# Reshaping a minibinder interface, mutation by mutation

Our target was a eukaryotic NAD(P)-binding domain-containing protein.

Target sequence: MKALVLGATGGCGAPCLLRLLERGVEVTVIVRSADRLPAAAKGHTKLKVVVAPEGHLALRVDEFAAHLRGADAVVSSLGHNLTFKGVYFPPRMLCVDSVRLICDAARQLAPSTPLRLVVVSTEGVDRPDGADPKRGLLERLLLSVLWLLLPPVGDNEAVLPYLHTEASANPHVDFVAVRPSDMVDGDERPYSVFATLQNGIFNAGQSTRANVGAFMADLVTKTEVWTKWRNDCPQLLDDTKKAA

Starting minibinder: SPPFDEDLRRFLEVLISKFRKMIEAIREAMENGDGEDAEDLQAMLEHYERMLEAIEEALDRVNRR

Modelled complex:
Amino acid sequence: MKALVLGATGGCGAPCLLRLLERGVEVTVIVRSADRLPAAAKGHTKLKVVVAPEGHLALRVDEFAAHLRGADAVVSSLGHNLTFKGVYFPPRMLCVDSVRLICDAARQLAPSTPLRLVVVSTEGVDRPDGADPKRGLLERLLLSVLWLLLPPVGDNEAVLPYLHTEASANPHVDFVAVRPSDMVDGDERPYSVFATLQNGIFNAGQSTRANVGAFMADLVTKTEVWTKWRNDCPQLLDDTKKAA
Amino acid sequence: SPPFDEDLRRFLEVLISKFRKMIEAIREAMENGDGEDAEDLQAMLEHYERMLEAIEEALDRVNRR
């Protein structure tokens, strides 16, 4: 099993990386600096570190494809990773451009089995097929305002519509877009995964970044989990504990 | 007017929460960086802090009604 991880220094990417290494997965990471990798990953025999000081989007498709060659899966955990140069003159499409680069590289490599692409999405984006519960007018307005005022939110939300279209047109990529609720720091704890959104933005649940990382690692390493959610956008929610 | 004020309160509270998370992410990037992008991050931080202040003022007005 071989995987490529983007966003490996981020809050969801780091837990995912550590879980993959613990499971014996050969992992390539592309990072701006190796210094920010989790300490437990540094020097790991199954970890290949590619340093791209200008970010992975500075690579041409053929250069990126060389790093992707032979991989079974890619994790793109870029929803919370700001690139310093992009936020002002927004690389408003950092998440989408990264996914586009992955999909273009997969077409170039033409693997015999579709590449498993796992991305971090958000509860702010609807299922493309309309199966989610309808949002009220006030919630739709709030989401529109967030999209306009917080450019990284819009970029993250654009990934799922792109992948929905791409999955029907690109036979070399299958995807799962994980939709956490409010992400918080914390240890792994019990969680559940649902096909449709269980809440609106006004009554958000929680998703620890460790839980998101663990579920992404399961999607990479556990065929039954991948098969269940293939080409879908499940919501991950931490289980609520009984009130004390 | 109280039911509309409650909806507006909830709207503003979520907006504030998301802006605070953005500001925190910028501050973390500044603390974890080597100073290379410091001017850009600082300008970005000031931009979102000003917006947050305006939103907080709007919430304060709703709460006083």

Every structure and binding outcome here was computed, and none was measured.

## The middle of helix 1

We begin with the binder carrying F19R, which was predicted to bind far worse than the starting design, our first reference. Binder F19 had rested against target L149 and L150, and with arginine there, no reliable binding arrangement emerged. Presumably those leucines offered a charged group nothing to replace the water it would shed.

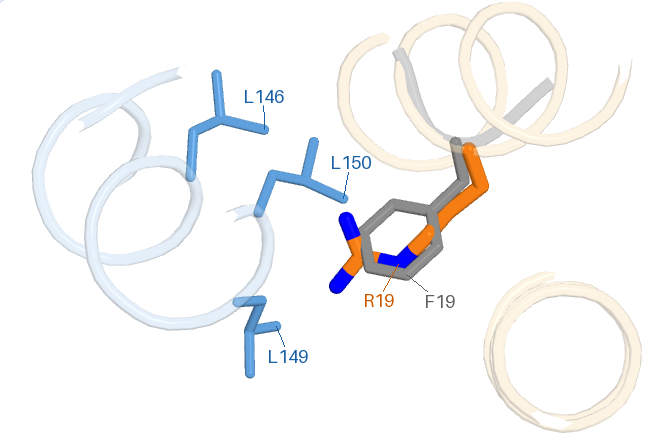
F19R laid onto the reference pose, with the old side chain gray, the new one orange, and target L146, L149 and L150 blue. The close-ups each come from a single predicted structure, whose polar contacts are dashed; a bond that most other predictions lack is treated as absent in the text.

Next came S17K, and predicted affinity improved. The serine had made no lasting contact, whereas the lysine formed a salt bridge with target D182, probably because it supplied both reach and positive charge. This variant became the reference.

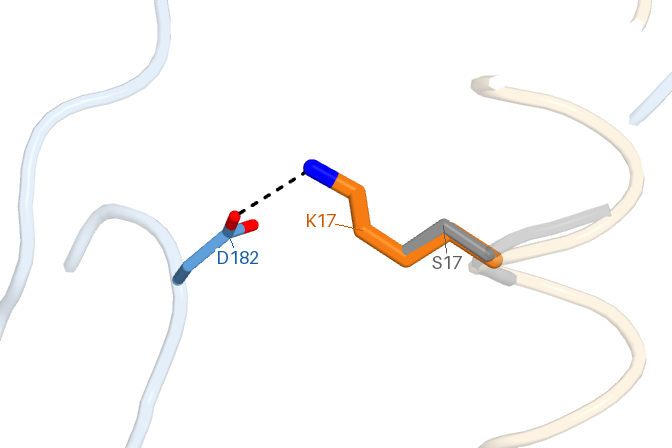
S17K with target D182.

## Across the two helices

Combining F19R with A43P seemed to leave predicted affinity far lower. Binder F19 had covered target L149 and L150, A43 had no regular partner, and the variant could not be placed with confidence. Proline can disrupt a helix, but the arginine alone had already done comparable damage.

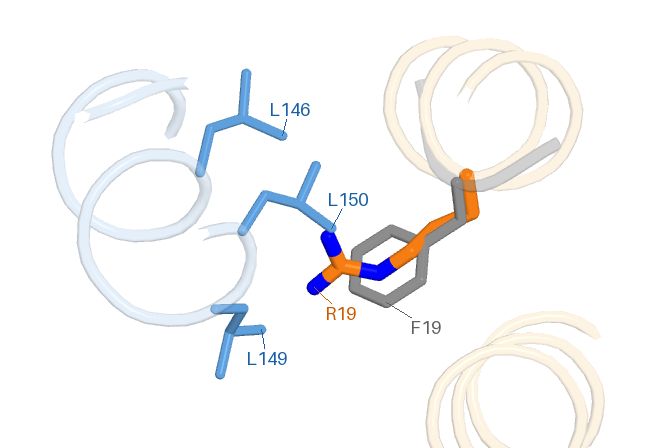
F19R overlaid on the reference pose, with target L146, L149 and L150.

With M44S and M51Q, modelled engagement likely strengthened. Binder M44 had lain against target F84 and Y88, while the small serine hydrogen-bonded to the backbone of target L82 and F84. At binder position 51, glutamine only grazed target L149, where methionine had packed. The new hydrogen bonds were a plausible cause, though neither mutation was tested alone. Both entered the reference.

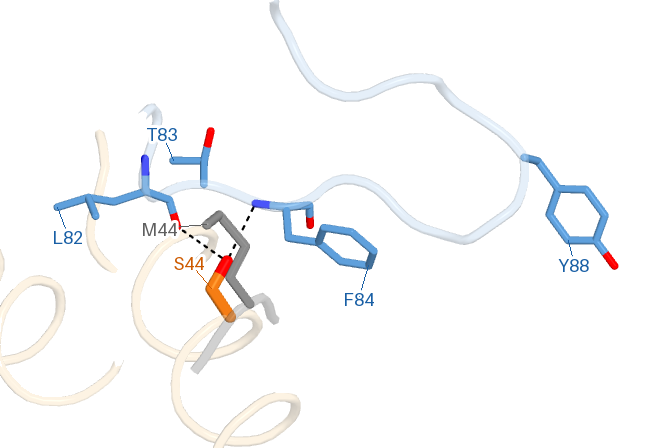
M44S with target L82, T83, F84 and Y88.

## Helix 1 and the target's leucines

With R10M, F11M and F19H, the binder was predicted to grip less well. Binder M10 kept the contact with target F202, and H19 kept target L149 and L150. Binder M11 still met target L138, L141 and L142, but traded V145 for F202. Since most contacts survived, the cost may have lain in their quality: histidine is more polar than phenylalanine, and methionine more flexible.

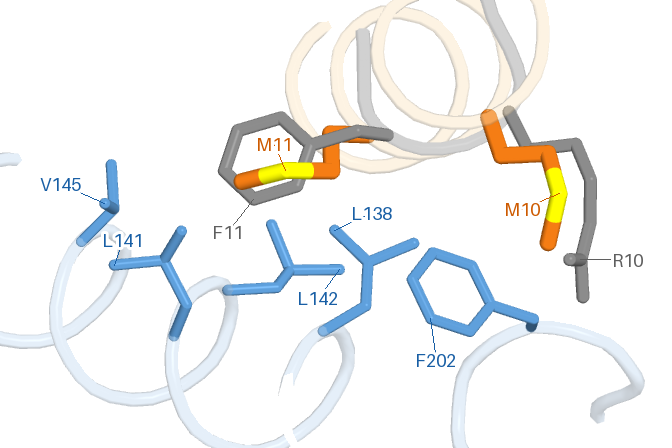
F11M and R10M with target L138, L141, L142, V145 and F202.

Now take the binder carrying R10Y, which fell far short of the reference in predicted binding. Arginine had leaned on target F202, and tyrosine left no trustworthy pose. You might expect two aromatic rings to pair well, but perhaps this spot needed a flexible chain, which both arginine and methionine provided.

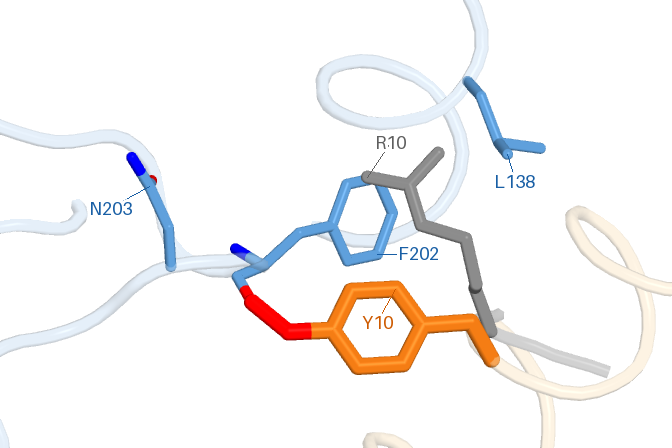
R10Y with target L138, F202 and N203.

For F11Y with K21D, predicted affinity was severely compromised. Binder F11 had nestled among target L138, L141, L142 and V145, while K21 had hydrogen-bonded to the backbone of target M183, near the like charge of target R209. Aspartate might have eased that repulsion, yet the variant had no dependable placement, so we could not separate the two effects.

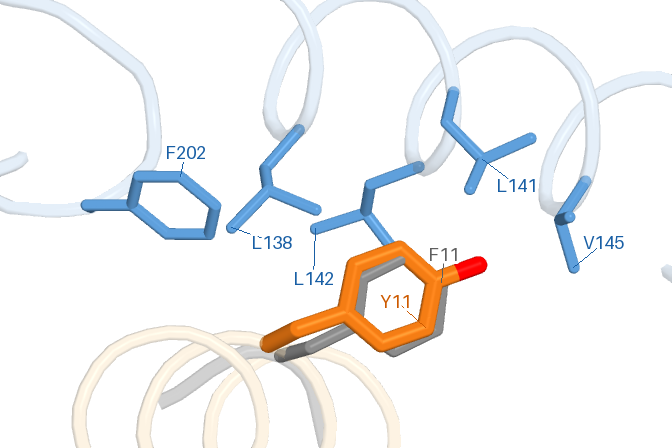
F11Y with target L138, L141, L142, V145 and F202.

L15E appeared to leave computed affinity much lower. The binder's leucine had sat against target L142, V145 and L146, and glutamate yielded no convincing complex. As with arginine at position 19, the likely problem was a charge pressed against hydrocarbon.

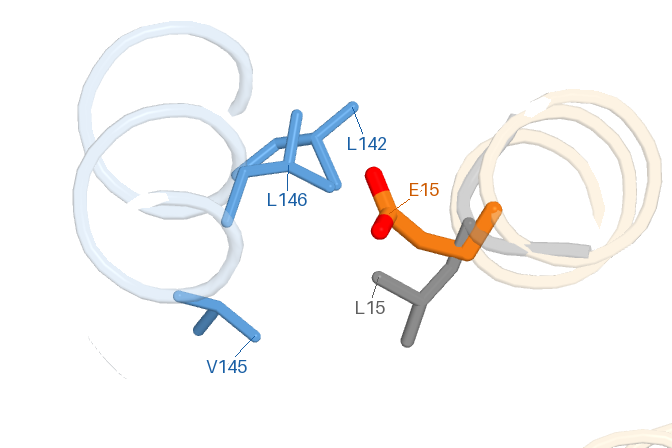
L15E overlaid on the reference pose, with target L142, V145 and L146.

What about F11Y alone? Its predicted engagement faded sharply, and the packing against target L138, L141, L142 and V145 gave way to an uncertain pose. So a single added hydroxyl was enough, without K21D. I would infer that this patch had either no room or no hydrogen-bond partner for it.

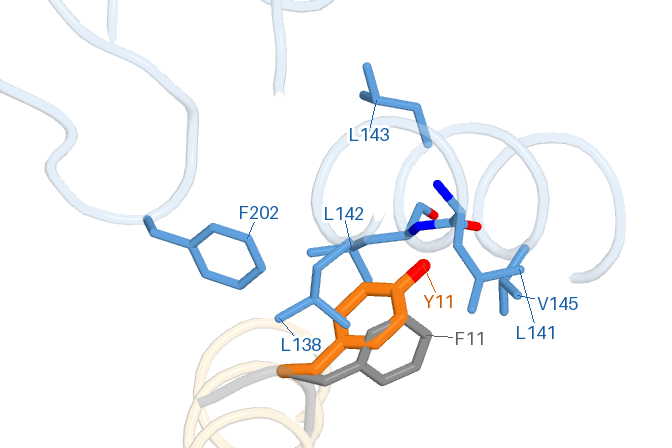
F11Y overlaid on the reference pose, with target L138, L141, L142, L143, V145 and F202.

With F11E, I26L and G33A, the modelled grip was far weaker, and the binder found no clear position. Previously, binder I26 had touched target L82, and G33 had just brushed target R36. Putting a charge into the nonpolar surroundings of binder F11 was the obvious suspect, although the other mutations may have contributed.

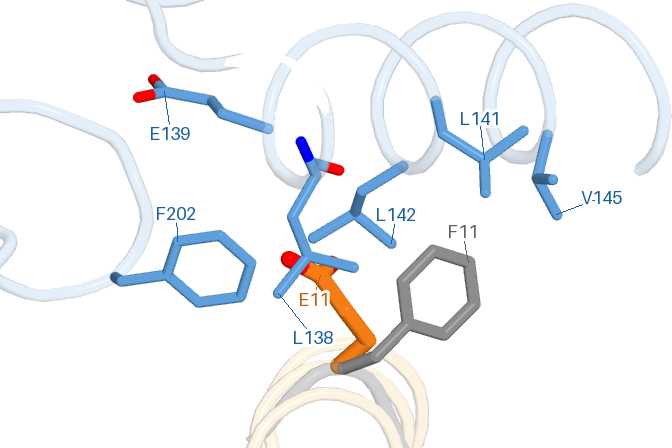
F11E overlaid on the reference pose, with target L138, E139, L141, L142, V145 and F202.

## The loop and its flanking helices

The binder carrying D34V roughly matched the reference in predicted binding. This loop aspartate had only skimmed target R36, and valine found no consistent partner. There was apparently little to lose, and the reference kept D34.

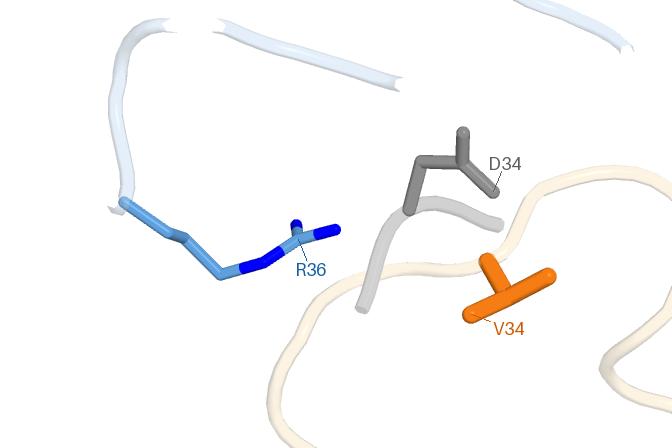
D34V with target R36.

For F11V, K18R and K21Y together, predicted affinity dropped steeply. Binder V11 touched target L138 and F202, but no longer reached L141, L142 or V145. Binder R18 stayed against target L146 without the lysine's salt bridge to D182, and binder Y21 merely brushed target M183, losing the backbone hydrogen bond. Reduced nonpolar coverage and lost polar bonds could both have mattered.

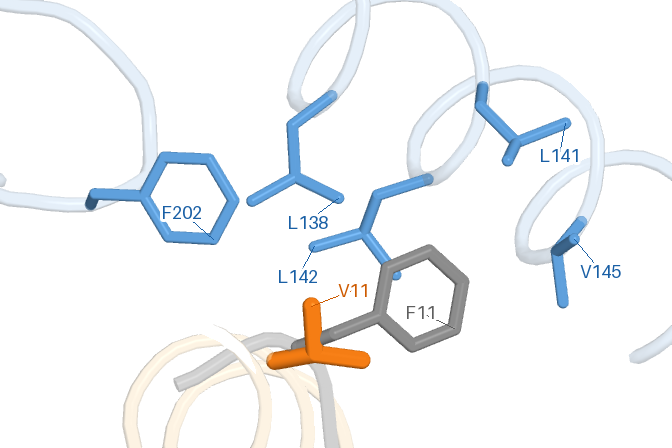
F11V with target L138, L141, L142, V145 and F202.

The combination of I26F, D37A and S44F seemed to leave expected affinity far lower. Binder position 26 shifted from target L82 to V87, position 37 lost a faint contact with target R32, and F44 lay against target Y88 in place of the serine's backbone hydrogen bonds. Neighbours changed too: binder D40 left target T83, binder L41 exchanged target L82 for F84, and binder D34 gained a salt bridge to target R36. The bulky rings may have pushed this region out of register.

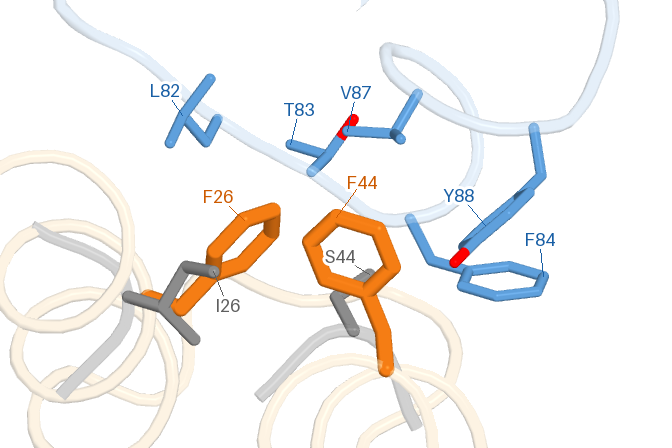
S44F and I26F with target L82, T83, F84, V87 and Y88.

When R10Y was paired with L41I, modelled engagement fell away badly. Binder R10 had met target F202, and binder L41 had met target L82 and T83, but the variant had no credible bound arrangement. Because R10Y had done the same alone, we learned little about isoleucine at 41.

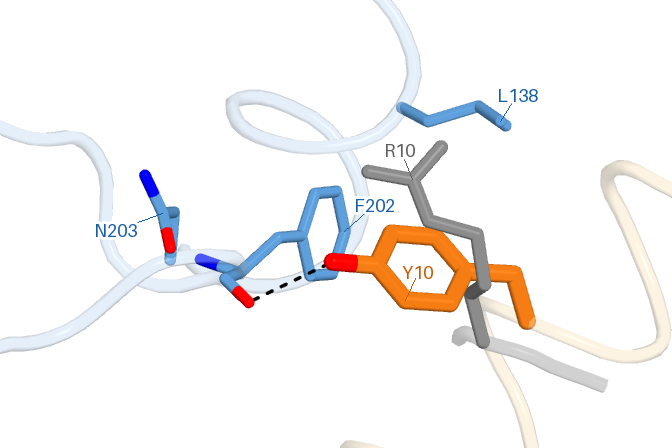
R10Y with target L138, F202 and N203.

With D7Y and D37E, the binder was predicted to hold on far less well. Tyrosine rested on target L138, as aspartate had. Binder position 37 swapped a glancing contact with target R32 for one with T83, which binder S44 also now packed against. These modest changes did not explain so large a loss.

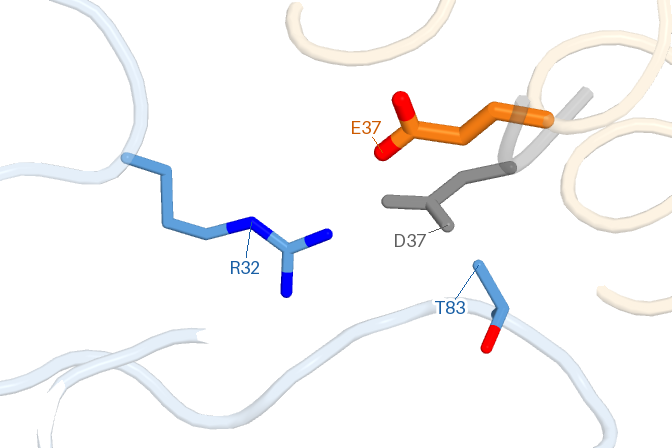
D37E with target R32 and T83.

The binder carrying F11Q, L15M and H47N greatly underperformed the reference in predicted binding, with no pose we could trust. Binder F11 and L15 had shared the nonpolar stretch from target L138 to L146, and binder H47 had leaned on target F84. A polar glutamine at 11 fitted the earlier pattern, but its effect was not isolated.

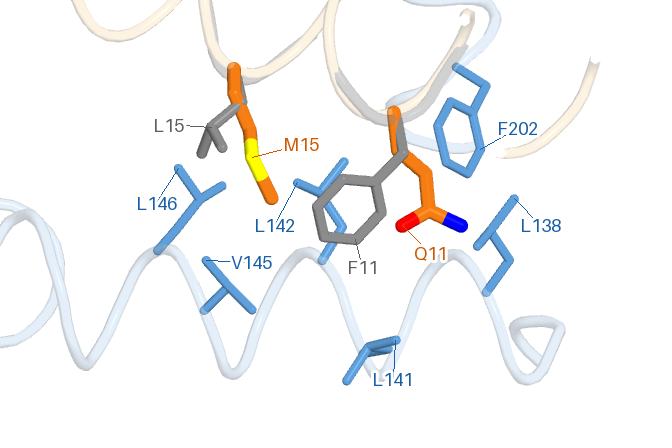
L15M and F11Q overlaid on the reference pose, with target L138, L141, L142, V145, L146 and F202.

## Helix 1 near target L150 and D182

For M22V, predicted affinity was reduced. Methionine had spanned target H80, L150 and P152, whereas valine reached only L150. Being hydrophobic was apparently insufficient here, and length seemed to count as well.

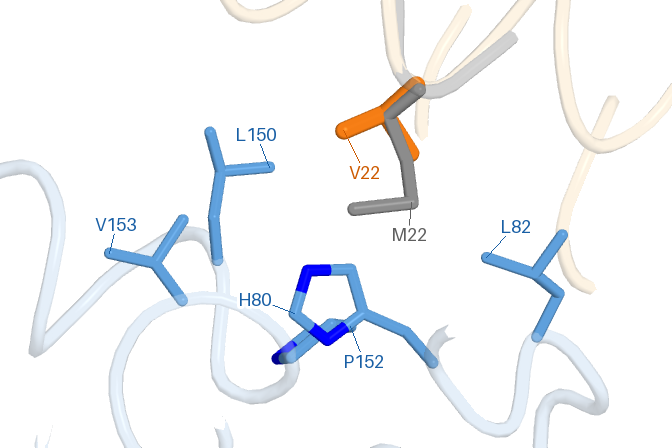
M22V with target H80, L82, L150, P152 and V153.

Together, E13T, K18E and E36D appeared to leave predicted affinity higher. Binder position 13 had no stable contact before or after, and position 36 lost a slight touch on target R32. Binder E18 still lay against target L146, but replaced a salt bridge to target D182 with a nearby like charge. That should ordinarily cost something, so these contacts did not explain the gain, although binder K21 now joined K17 in pairing with D182. All three mutations were kept.

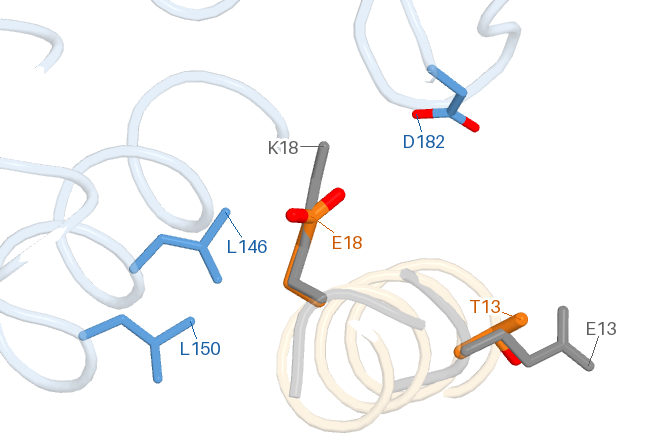
K18E and E13T with target L146, L150 and D182.

## The whole interface

That variant was the best overall, carrying E13T, S17K, K18E, E36D, M44S and M51Q. It had a confidently modelled interface and was predicted to bind far better than the start.

Final sequence: SPPFDEDLRRFLTVLIKEFRKMIEAIREAMENGDGDDAEDLQASLEHYERQLEAIEEALDRVNRR

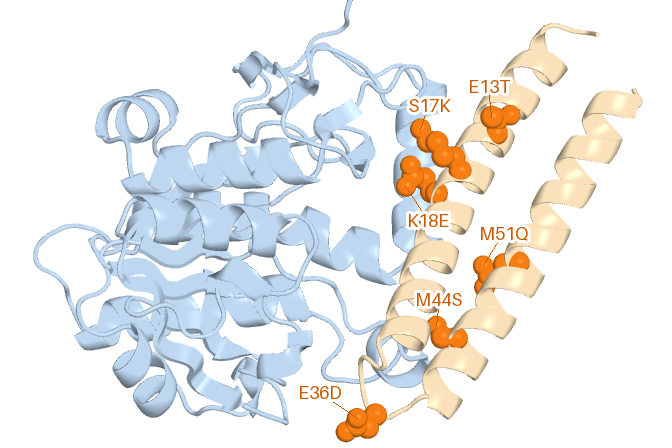
The final complex, with the target pale blue, the binder pale orange and the side chains that differ from the start as orange spheres.

So what did this target want from a binder? The predictions favored a nonpolar face on helix 1, with F11, L15 and F19 covering the target's leucine-rich surface from L138 to L150, and a long M22 reaching target P152. Beside that face, they favored keeping a flexible R10 against target F202 and adding a lysine at 17 to pair with target D182. On helix 2, they preferred a small hydrogen-bonding serine at 44, facing the target backbone around L82, though it arrived together with M51Q.

The predictions argued against charges at binder positions 15 and 19, tyrosine at 10 or 11, and a short side chain at 22. Less directly, since the evidence came from combined mutations, they also discouraged small or polar residues at 11 and bulky rings at 26 and 44.